The target was a DUF559 domain-containing protein: MVSAEIILWSRLKNKQLKGLKFRRQYSIGNFVVDFYCPEFKLVIELDGMTHDNSENKDIKRQEFIESFGIKCLRFTNNNIYKELDKVLEFILNTLPPRPSATPPCKGGDK

The starting binder was a nanobody, numbered sequentially along its chain: QVQLQESGGGLVQAGGSLRLSCAAAGRTYSIYVTGWFRQAPGKEREFVGTMNFFIGKTYYADSVKGRFIISRDNAKNTVYLQMNSLKPEDTAVYYCAASHYSTSRERGMDYWGQGTQVTVSS

Modelled complex:
Amino acid sequence: MVSAEIILWSRLKNKQLKGLKFRRQYSIGNFVVDFYCPEFKLVIELDGMTHDNSENKDIKRQEFIESFGIKCLRFTNNNIYKELDKVLEFILNTLPPRPSATPPCKGGDK
Amino acid sequence: QVQLQESGGGLVQAGGSLRLSCAAAGRTYSIYVTGWFRQAPGKEREFVGTMNFFIGKTYYADSVKGRFIISRDNAKNTVYLQMNSLKPEDTAVYYCAASHYSTSRERGMDYWGQGTQVTVSS
């Protein structure tokens, strides 16, 4: 079975999503996030089934990432398996408007 | 931009129930999370609960778990806070807040309503 991460990456890689550059398995401090878009400082994470005892760690991780001005979106594996186009549309609808003519000048230094 | 308007506040006796509404206007289709916060006189604003619109997940402060229920009506772009078994210590101004991104705390919220007063008499 193809993982939800691989499925989403197949639609994000190579600037396929409206020219946005995503990196996968990107490090922010001591944490590795599933996907990162440098232009908009956007993390996308795939969350499996909810896990009870990780709430405090999830809060601290989220706050650490946000301290860098980074925004997060989380989706379930089922969102990817069953609603992928809706996920992609939501990501695009969340971003501010891009300048019409110029691609972003940053995001490639890694 | 998103505009939020709370309603449904009022006076209720202890043990009673009240339902607050948060109506959203503007870029509502990209709201990821809506939250409820409250501020009692002389106290700091505190978290009550959040609901993630996209994945339908809710979280609550320990002080309200089992008594408060967040729900939504997507057709009306409205989120509700059903408050049951109310106590005098629930007396506060209740605020609706929202973000386009995942957040669990006040500091991550991008938009705020004006607040609605809830008073629970003994």

All structures and binding outcomes here came from computational prediction, not measurement.

## Candidate 1: I55T

I55T left the nanobody a weaker predicted binder. In CDR2, both isoleucine and threonine rested against target T76, so no lost contact explained the result. A smaller, more polar side chain may have packed less well in this background. The starting design remained the parent sequence.

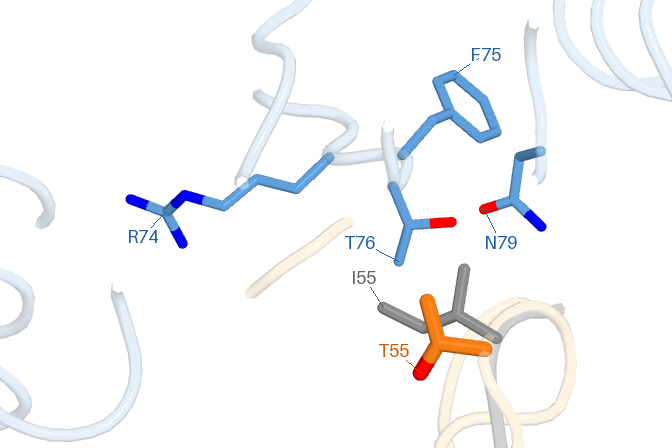
I55T is shown beside target R74, F75, T76 and N79, with the old side chain gray, the new one orange and target residues blue. The close-ups each come from a single predicted structure, whose polar contacts are dashed; the description keeps to bonds found in a majority of the models.

## Candidate 2: I31L, I55T, Y101F

Once I31L, I55T and Y101F were made, the modelled interaction was undermined. CDR1 position 31 still only grazed target F90. In CDR3, F101 kept tyrosine's packing against target L42, K71, L73 and T94 but, lacking the hydroxyl, lost a hydrogen bond to the T94 backbone. Because I55T had already hurt alone, the decline could not be assigned to that lost bond. The set was discarded.

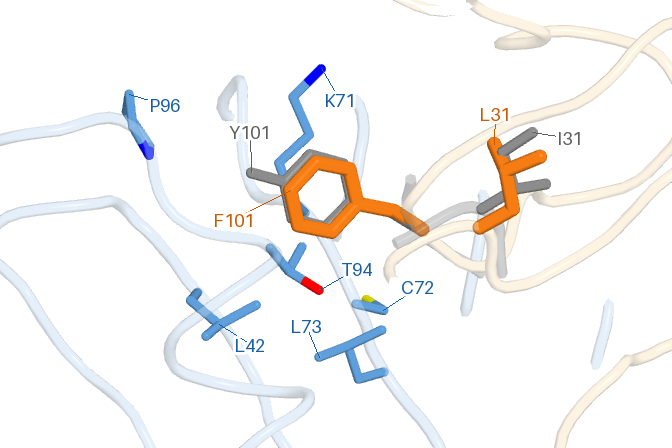
Y101F and I31L are shown with target L42, K71, L73 and T94.

## Candidate 3: V33T

The effect of V33T on predicted binding was favorable. Neither side chain at this CDR1 position made lasting contact with the target. Elsewhere, binder I55 gained packing against target F75, while binder Y59 and T103 gained hydrogen bonds to target R74 and E66, respectively. Threonine resembles valine in shape but adds a hydroxyl, which may have adjusted the neighboring loops. This candidate became the parent sequence.

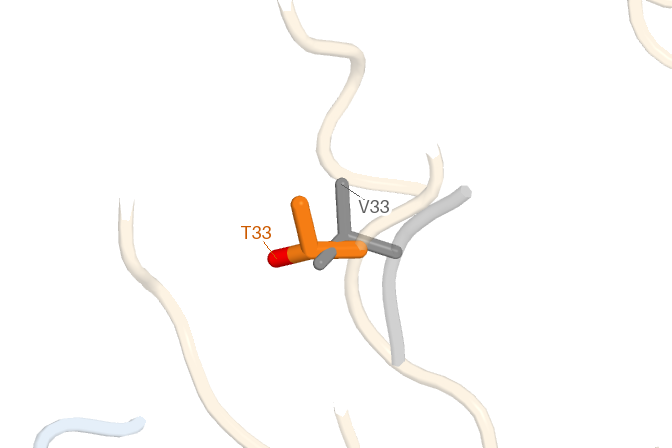
V33T is shown with no target residue near enough to draw.

## Candidate 4: F54P, K57D, R105F

F54P, K57D and R105F were evaluated together, and the result was a far looser predicted binder, with no reliable placement on the target. In the parent sequence, which was retained, CDR2 residue F54 lay against target F75, N79, K86, V87 and F90. Binder K57 formed salt bridges with target D47 and D58, although it also sat near target R74, and CDR3 residue R105 only brushed target E63 and E66. Removing an aromatic ring and facing acid with acid were both plausible costs.

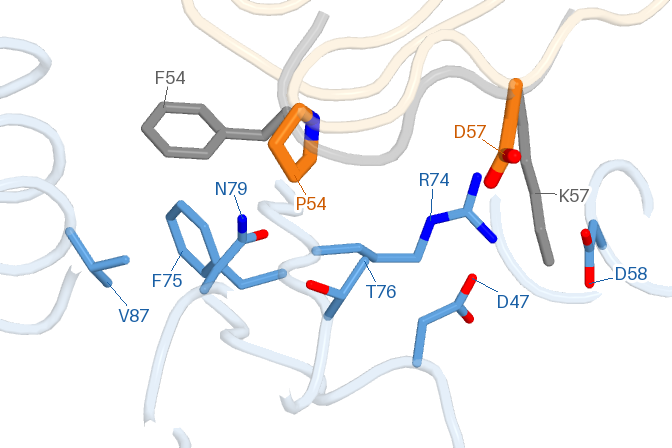
F54P and K57D are overlaid on the parent pose near target D47, D58, R74 and F75.

## Candidate 5: Y101F, S104T, R105Q

With Y101F, S104T and R105Q in CDR3, the nanobody was predicted to bind more tightly. Binder F101 again kept its packing and gave up the hydrogen bond to target T94. Binder T104, with its extra methyl group, settled against target I59, which serine had hardly reached. Binder Q105 replaced arginine's glancing contacts with packing against target E63 and a hydrogen bond to E66. No substitution could be credited individually, and all three joined V33T in the parent sequence.

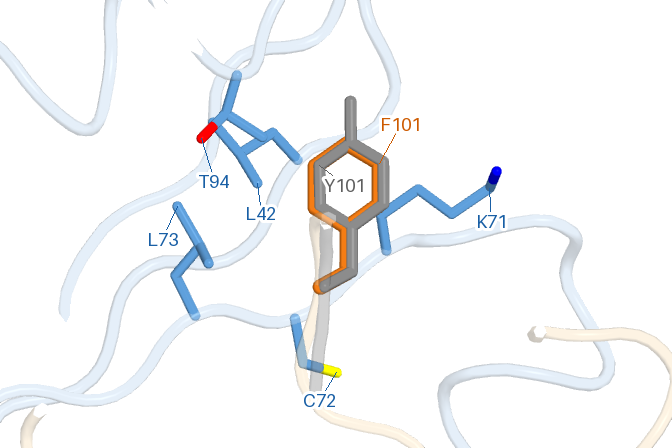
Y101F is shown among target L42, K71, C72, L73 and T94.

## Candidate 6: F54M, Y59H, H100N

F54M, Y59H and H100N left a much weaker predicted binder and were dropped. Binder M54 reached target F75 and F90 but not N79 or V87. In CDR2, the shorter H59 hydrogen-bonded to target E55 in place of tyrosine's bonds to D58 and R74. CDR3 position 100 stayed peripheral. Despite new backbone hydrogen bonds elsewhere, other contacts disappeared, including framework K65's salt bridge with target E55. Reduced CDR2 contact probably contributed.

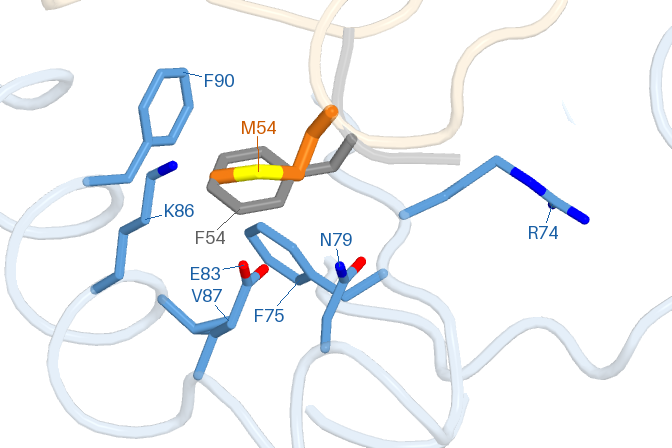
F54M is shown with target F75, N79, V87 and F90.

## Candidate 7: I55V

Once I55V was made, the computed interaction was about as strong as before. Valine kept isoleucine's contacts with target R74, F75 and T76, suggesting that a branched hydrophobic side chain one carbon smaller sufficed. The parent sequence kept I55.

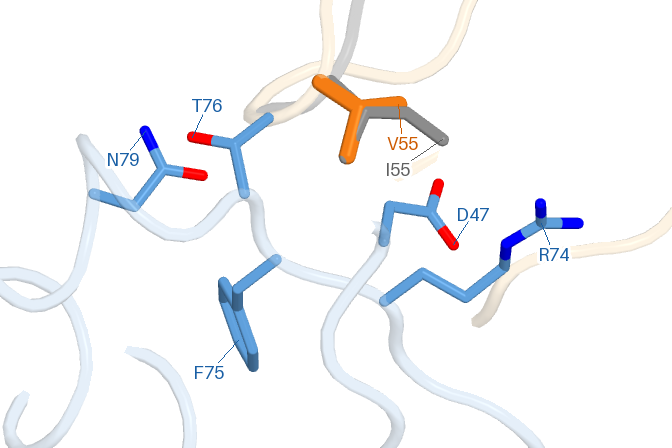
I55V is shown beside target R74, F75 and T76.

## Candidate 8: Y29H

The effect of Y29H on predicted binding was neutral, and it was not adopted. The CDR1 tyrosine had leaned on target N93, whereas histidine only skimmed target F90. That packing against N93 apparently contributed little.

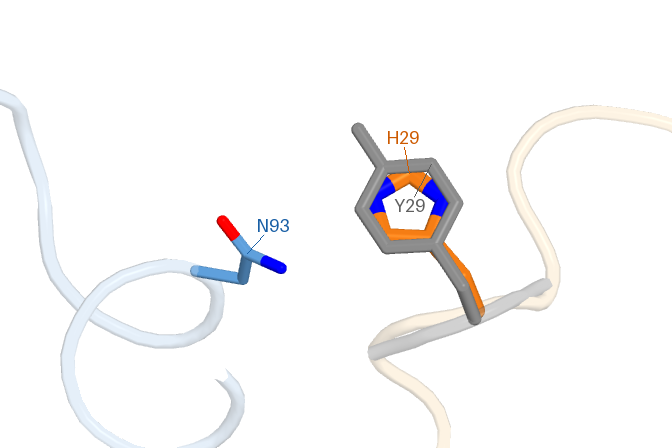
Y29H is shown near target N93.

## Candidate 9: Y29D, I55T, Q105R

Y29D, I55T and Q105R together gave a binder predicted to be about as tight as the parent sequence, which stood. Binder D29 made only faint contacts, and R105 lay against target E63 and E66 without glutamine's hydrogen bond. Binder T55 still met target R74, F75 and T76. The earlier cost of I55T may have depended on background or been offset here.

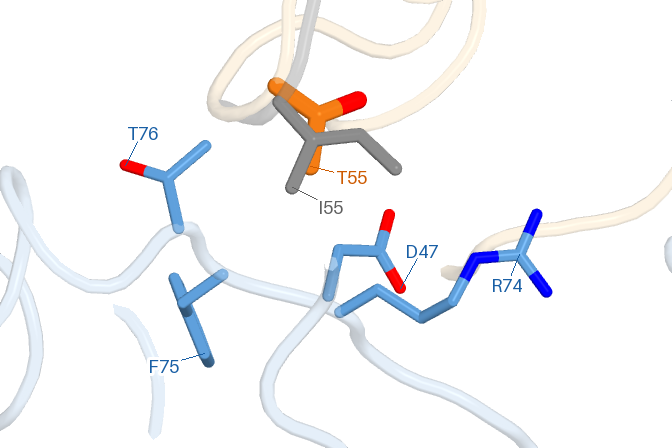
I55T is shown with target D47, R74, F75 and T76.

## Candidate 10: I55V, S102I, T104I

With I55V, S102I and T104I, the nanobody was expected to bind more loosely. In CDR3, I102 kept the backbone pairing with target C72 and added packing, but a backbone hydrogen bond replaced serine's side-chain bond to target Q62. Binder I104 still touched target I59, V55 lost target T76, and binder Y59 and Q105 lost hydrogen bonds to target D58 and E66. The added hydrophobic bulk seemed a poor exchange for these polar contacts, and nothing was carried forward.

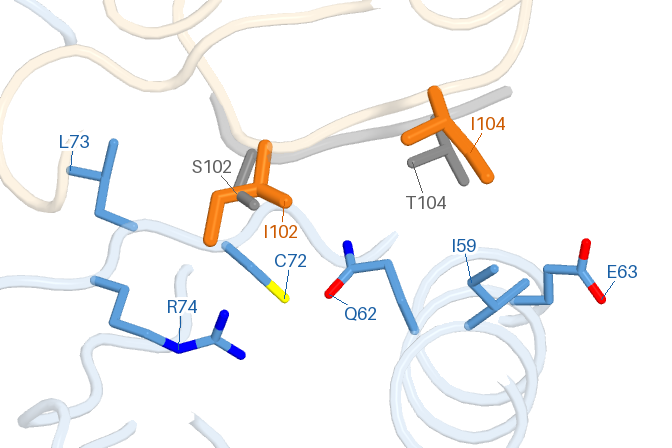
S102I and T104I are shown with target I59, Q62, C72, L73 and R74.

## Candidate 11: Y32W, F53E, I55L

Y32W, F53E and I55L left a far weaker binder in the prediction and were set aside. In CDR1, W32 preserved tyrosine's packing against target L73, R74 and F90 and its hydrogen bond to the R74 backbone. CDR2 position 53 had no persistent target contact before or after. Binder L55 lost target T76, F54 lost target V87, and Y59 lost its bond to target D58 and packing against I59. CDR2 may have shifted, though the cause was not isolated.

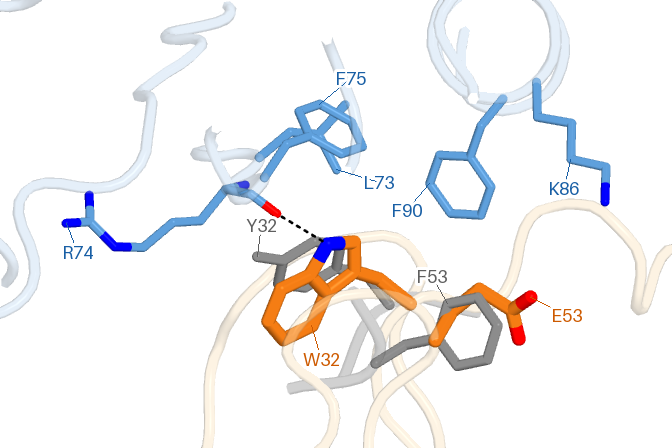
Y32W and F53E are shown with target L73, R74, F75 and F90.

## Candidate 12: F54I

Once F54I was made, the predicted interaction was weakened. Isoleucine retained target F75 and F90 but lost N79 and V87. CDR3 contacts also changed, with some gains and the loss of binder Q105's bond to target E66. This lone substitution suggested that the broad ring covered the largely hydrophobic patch better than a compact aliphatic group. F54 stayed.

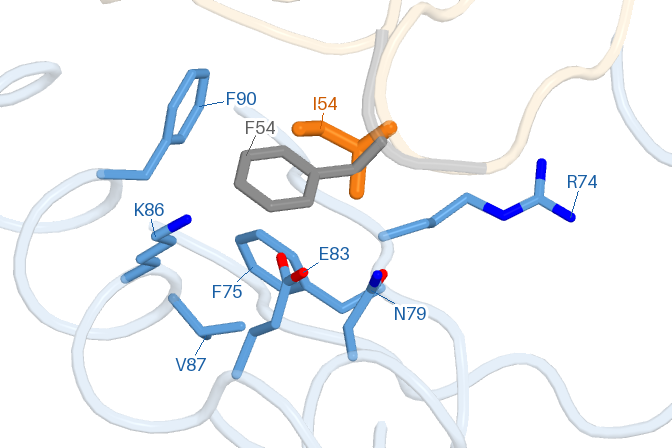
F54I is shown against target F75, N79, V87 and F90.

## Candidate 13: R107N

The computed effect of R107N was neutral. This CDR3 arginine had formed a salt bridge with target E63 in the starting design, but had no stable target partner in the parent sequence. Asparagine found none either, so there was apparently little to lose. The parent sequence was unchanged.

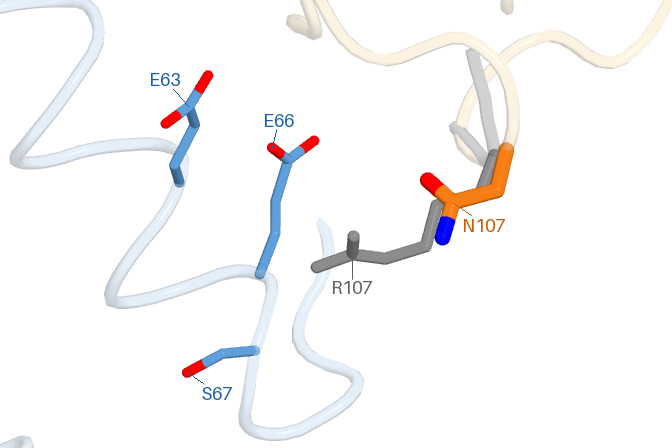
R107N is shown near target E63, E66 and S67.

## Candidate 14: S30Y

S30Y produced a binder modelled as roughly equal to the parent sequence, and it was not kept. The new CDR1 tyrosine retained contact with target N93, reached F90 and hydrogen-bonded to E89, while binder H100 gained packing against target T94. However, binder Y29 lost target N93 and binder F54 lost target V87, so gains and losses may have cancelled.

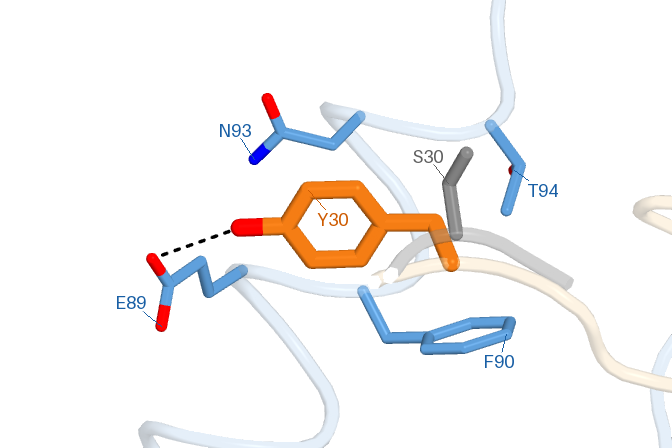
S30Y is shown with target E89, F90, N93 and T94.

## Candidate 15: T58F

With T58F, the nanobody was predicted to bind much like the parent sequence, which was retained. Both side chains at this CDR2 position made only marginal contact with target E55, so the ring apparently found no useful surface.

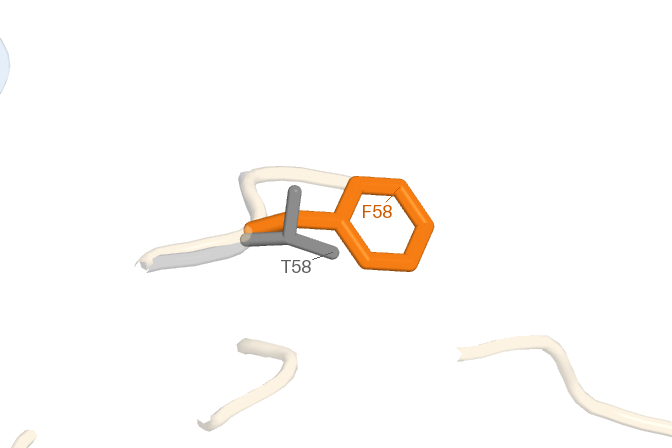
T58F is shown with no target residue within drawing distance.

## Candidate 16: T104D

T104D left a far weaker predicted binder, for which no dependable complex emerged. Threonine had rested against the hydrophobic target I59. Aspartate probably put a charge where it was costly to bury, near the acidic target residues D58 and E63. T104 was kept.

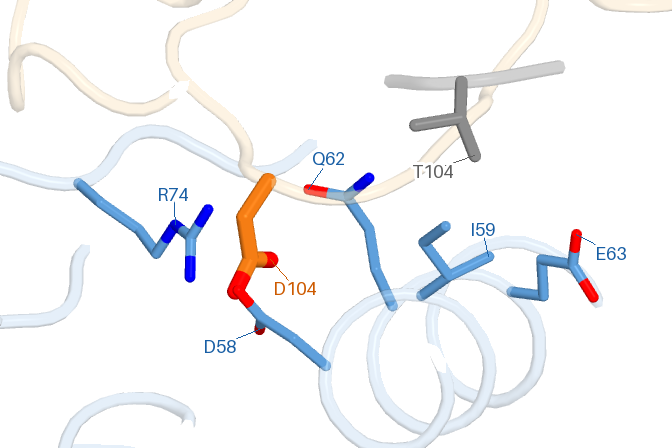
T104D is overlaid on the parent pose beside target D58, I59, Q62 and E63.

## Candidate 17: F54L, T104S, R107T

Once F54L, T104S and R107T were made, the modelled interaction was severely undermined. Binder L54 retained only target F75, S104 lost target I59, and position 107 remained unengaged. Binder Y59 also lost its hydrogen bonds to target D58 and R74. Trimming side chains in two loops may have loosened the wider interface, and the set was rejected.

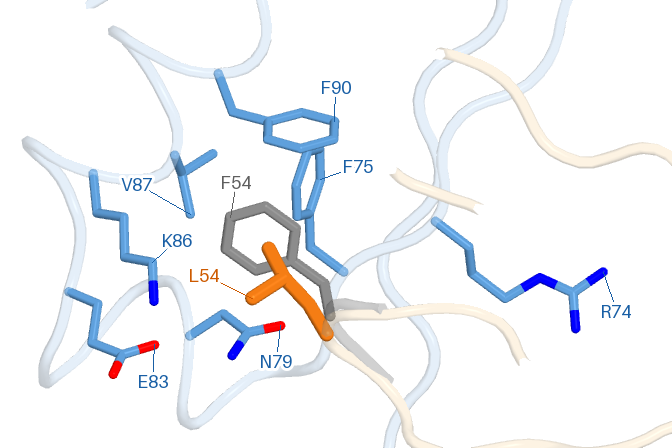
F54L is shown with target F75, N79, V87 and F90.

## Candidate 18: F54L, K57S, H100K

The effect of F54L, K57S and H100K on predicted binding was strongly detrimental, and the binder's position became uncertain. The substitutions removed the ring at 54 and the lysine that paired with target D47, while adding charge at 100, near target L73, F90 and T94. Any of these could have contributed, and none was adopted.

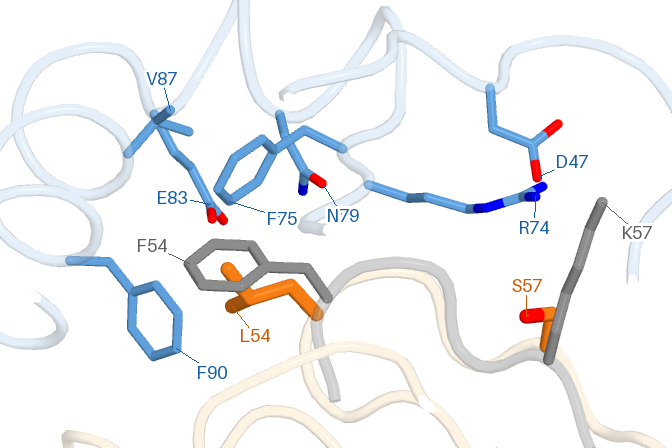
F54L and K57S are shown with target D47, R74, F75 and F90.

## Candidate 19: F101A, Q105Y, R107Y

F101A, Q105Y and R107Y gave a far looser predicted binder, with no trustworthy bound arrangement. Alanine presumably could not replace binder F101's packing against target L42, K71, L73 and T94. Q105Y also removed the amide that bonded to target E66, whereas binder R107 had no steady contact to lose. The parent sequence stood.

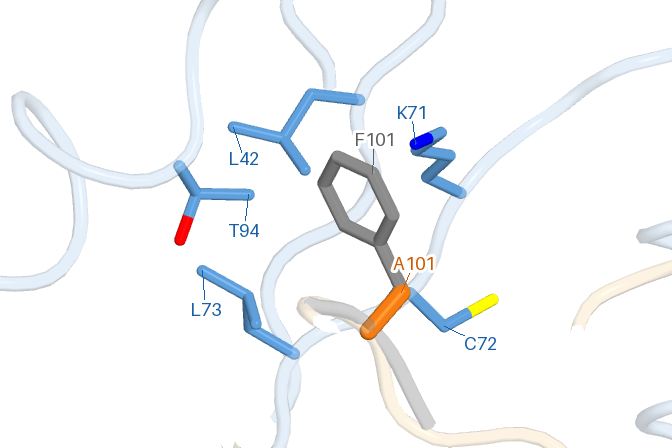
F101A is shown among target L42, K71, L73 and T94.

## What the predictions favored

Candidate 5 was the best design overall, carrying V33T, Y101F, S104T and R105Q. Its interface was confidently modelled, and its predicted binding was far better than that of the starting nanobody.

Its sequence was: QVQLQESGGGLVQAGGSLRLSCAAAGRTYSIYTTGWFRQAPGKEREFVGTMNFFIGKTYYADSVKGRFIISRDNAKNTVYLQMNSLKPEDTAVYYCAASHFSTTQERGMDYWGQGTQVTVSS

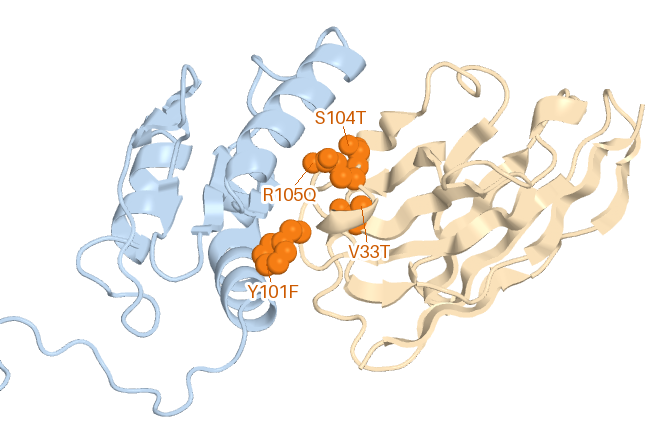
The final complex is shown with the target pale blue, the binder pale orange and the substituted side chains as orange spheres.

The predictions favored aromatic binder residues on the target's hydrophobic surfaces: F54 against target F75, V87 and F90, F101 against target L42 and L73, and Y32 against target L73 and F90. The evidence was firmest at 54, where every candidate with a replacement fared worse. Binder position 55 accepted isoleucine or valine, and threonine at 33 appeared to help indirectly.

Around this packing, the favored design placed polar groups opposite target acids: K57 with D47, Y59 with D58, K65 with E55, and T103 and Q105 with E66. Binder S102 bonded to target Q62 and the C72 backbone, while the small, neutral T104 covered target I59. Most of these roles were inferred from contacts and combined substitutions. Single substitutions at binder positions 29, 30, 58 and 107 made little difference.

The predictions argued most directly against aspartate at binder position 104 and an aliphatic residue at 54. Combined substitutions also suggested avoiding a small residue at 101, the loss of K57 or Y59, and hydrophobic bulk in place of CDR3's small polar side chains.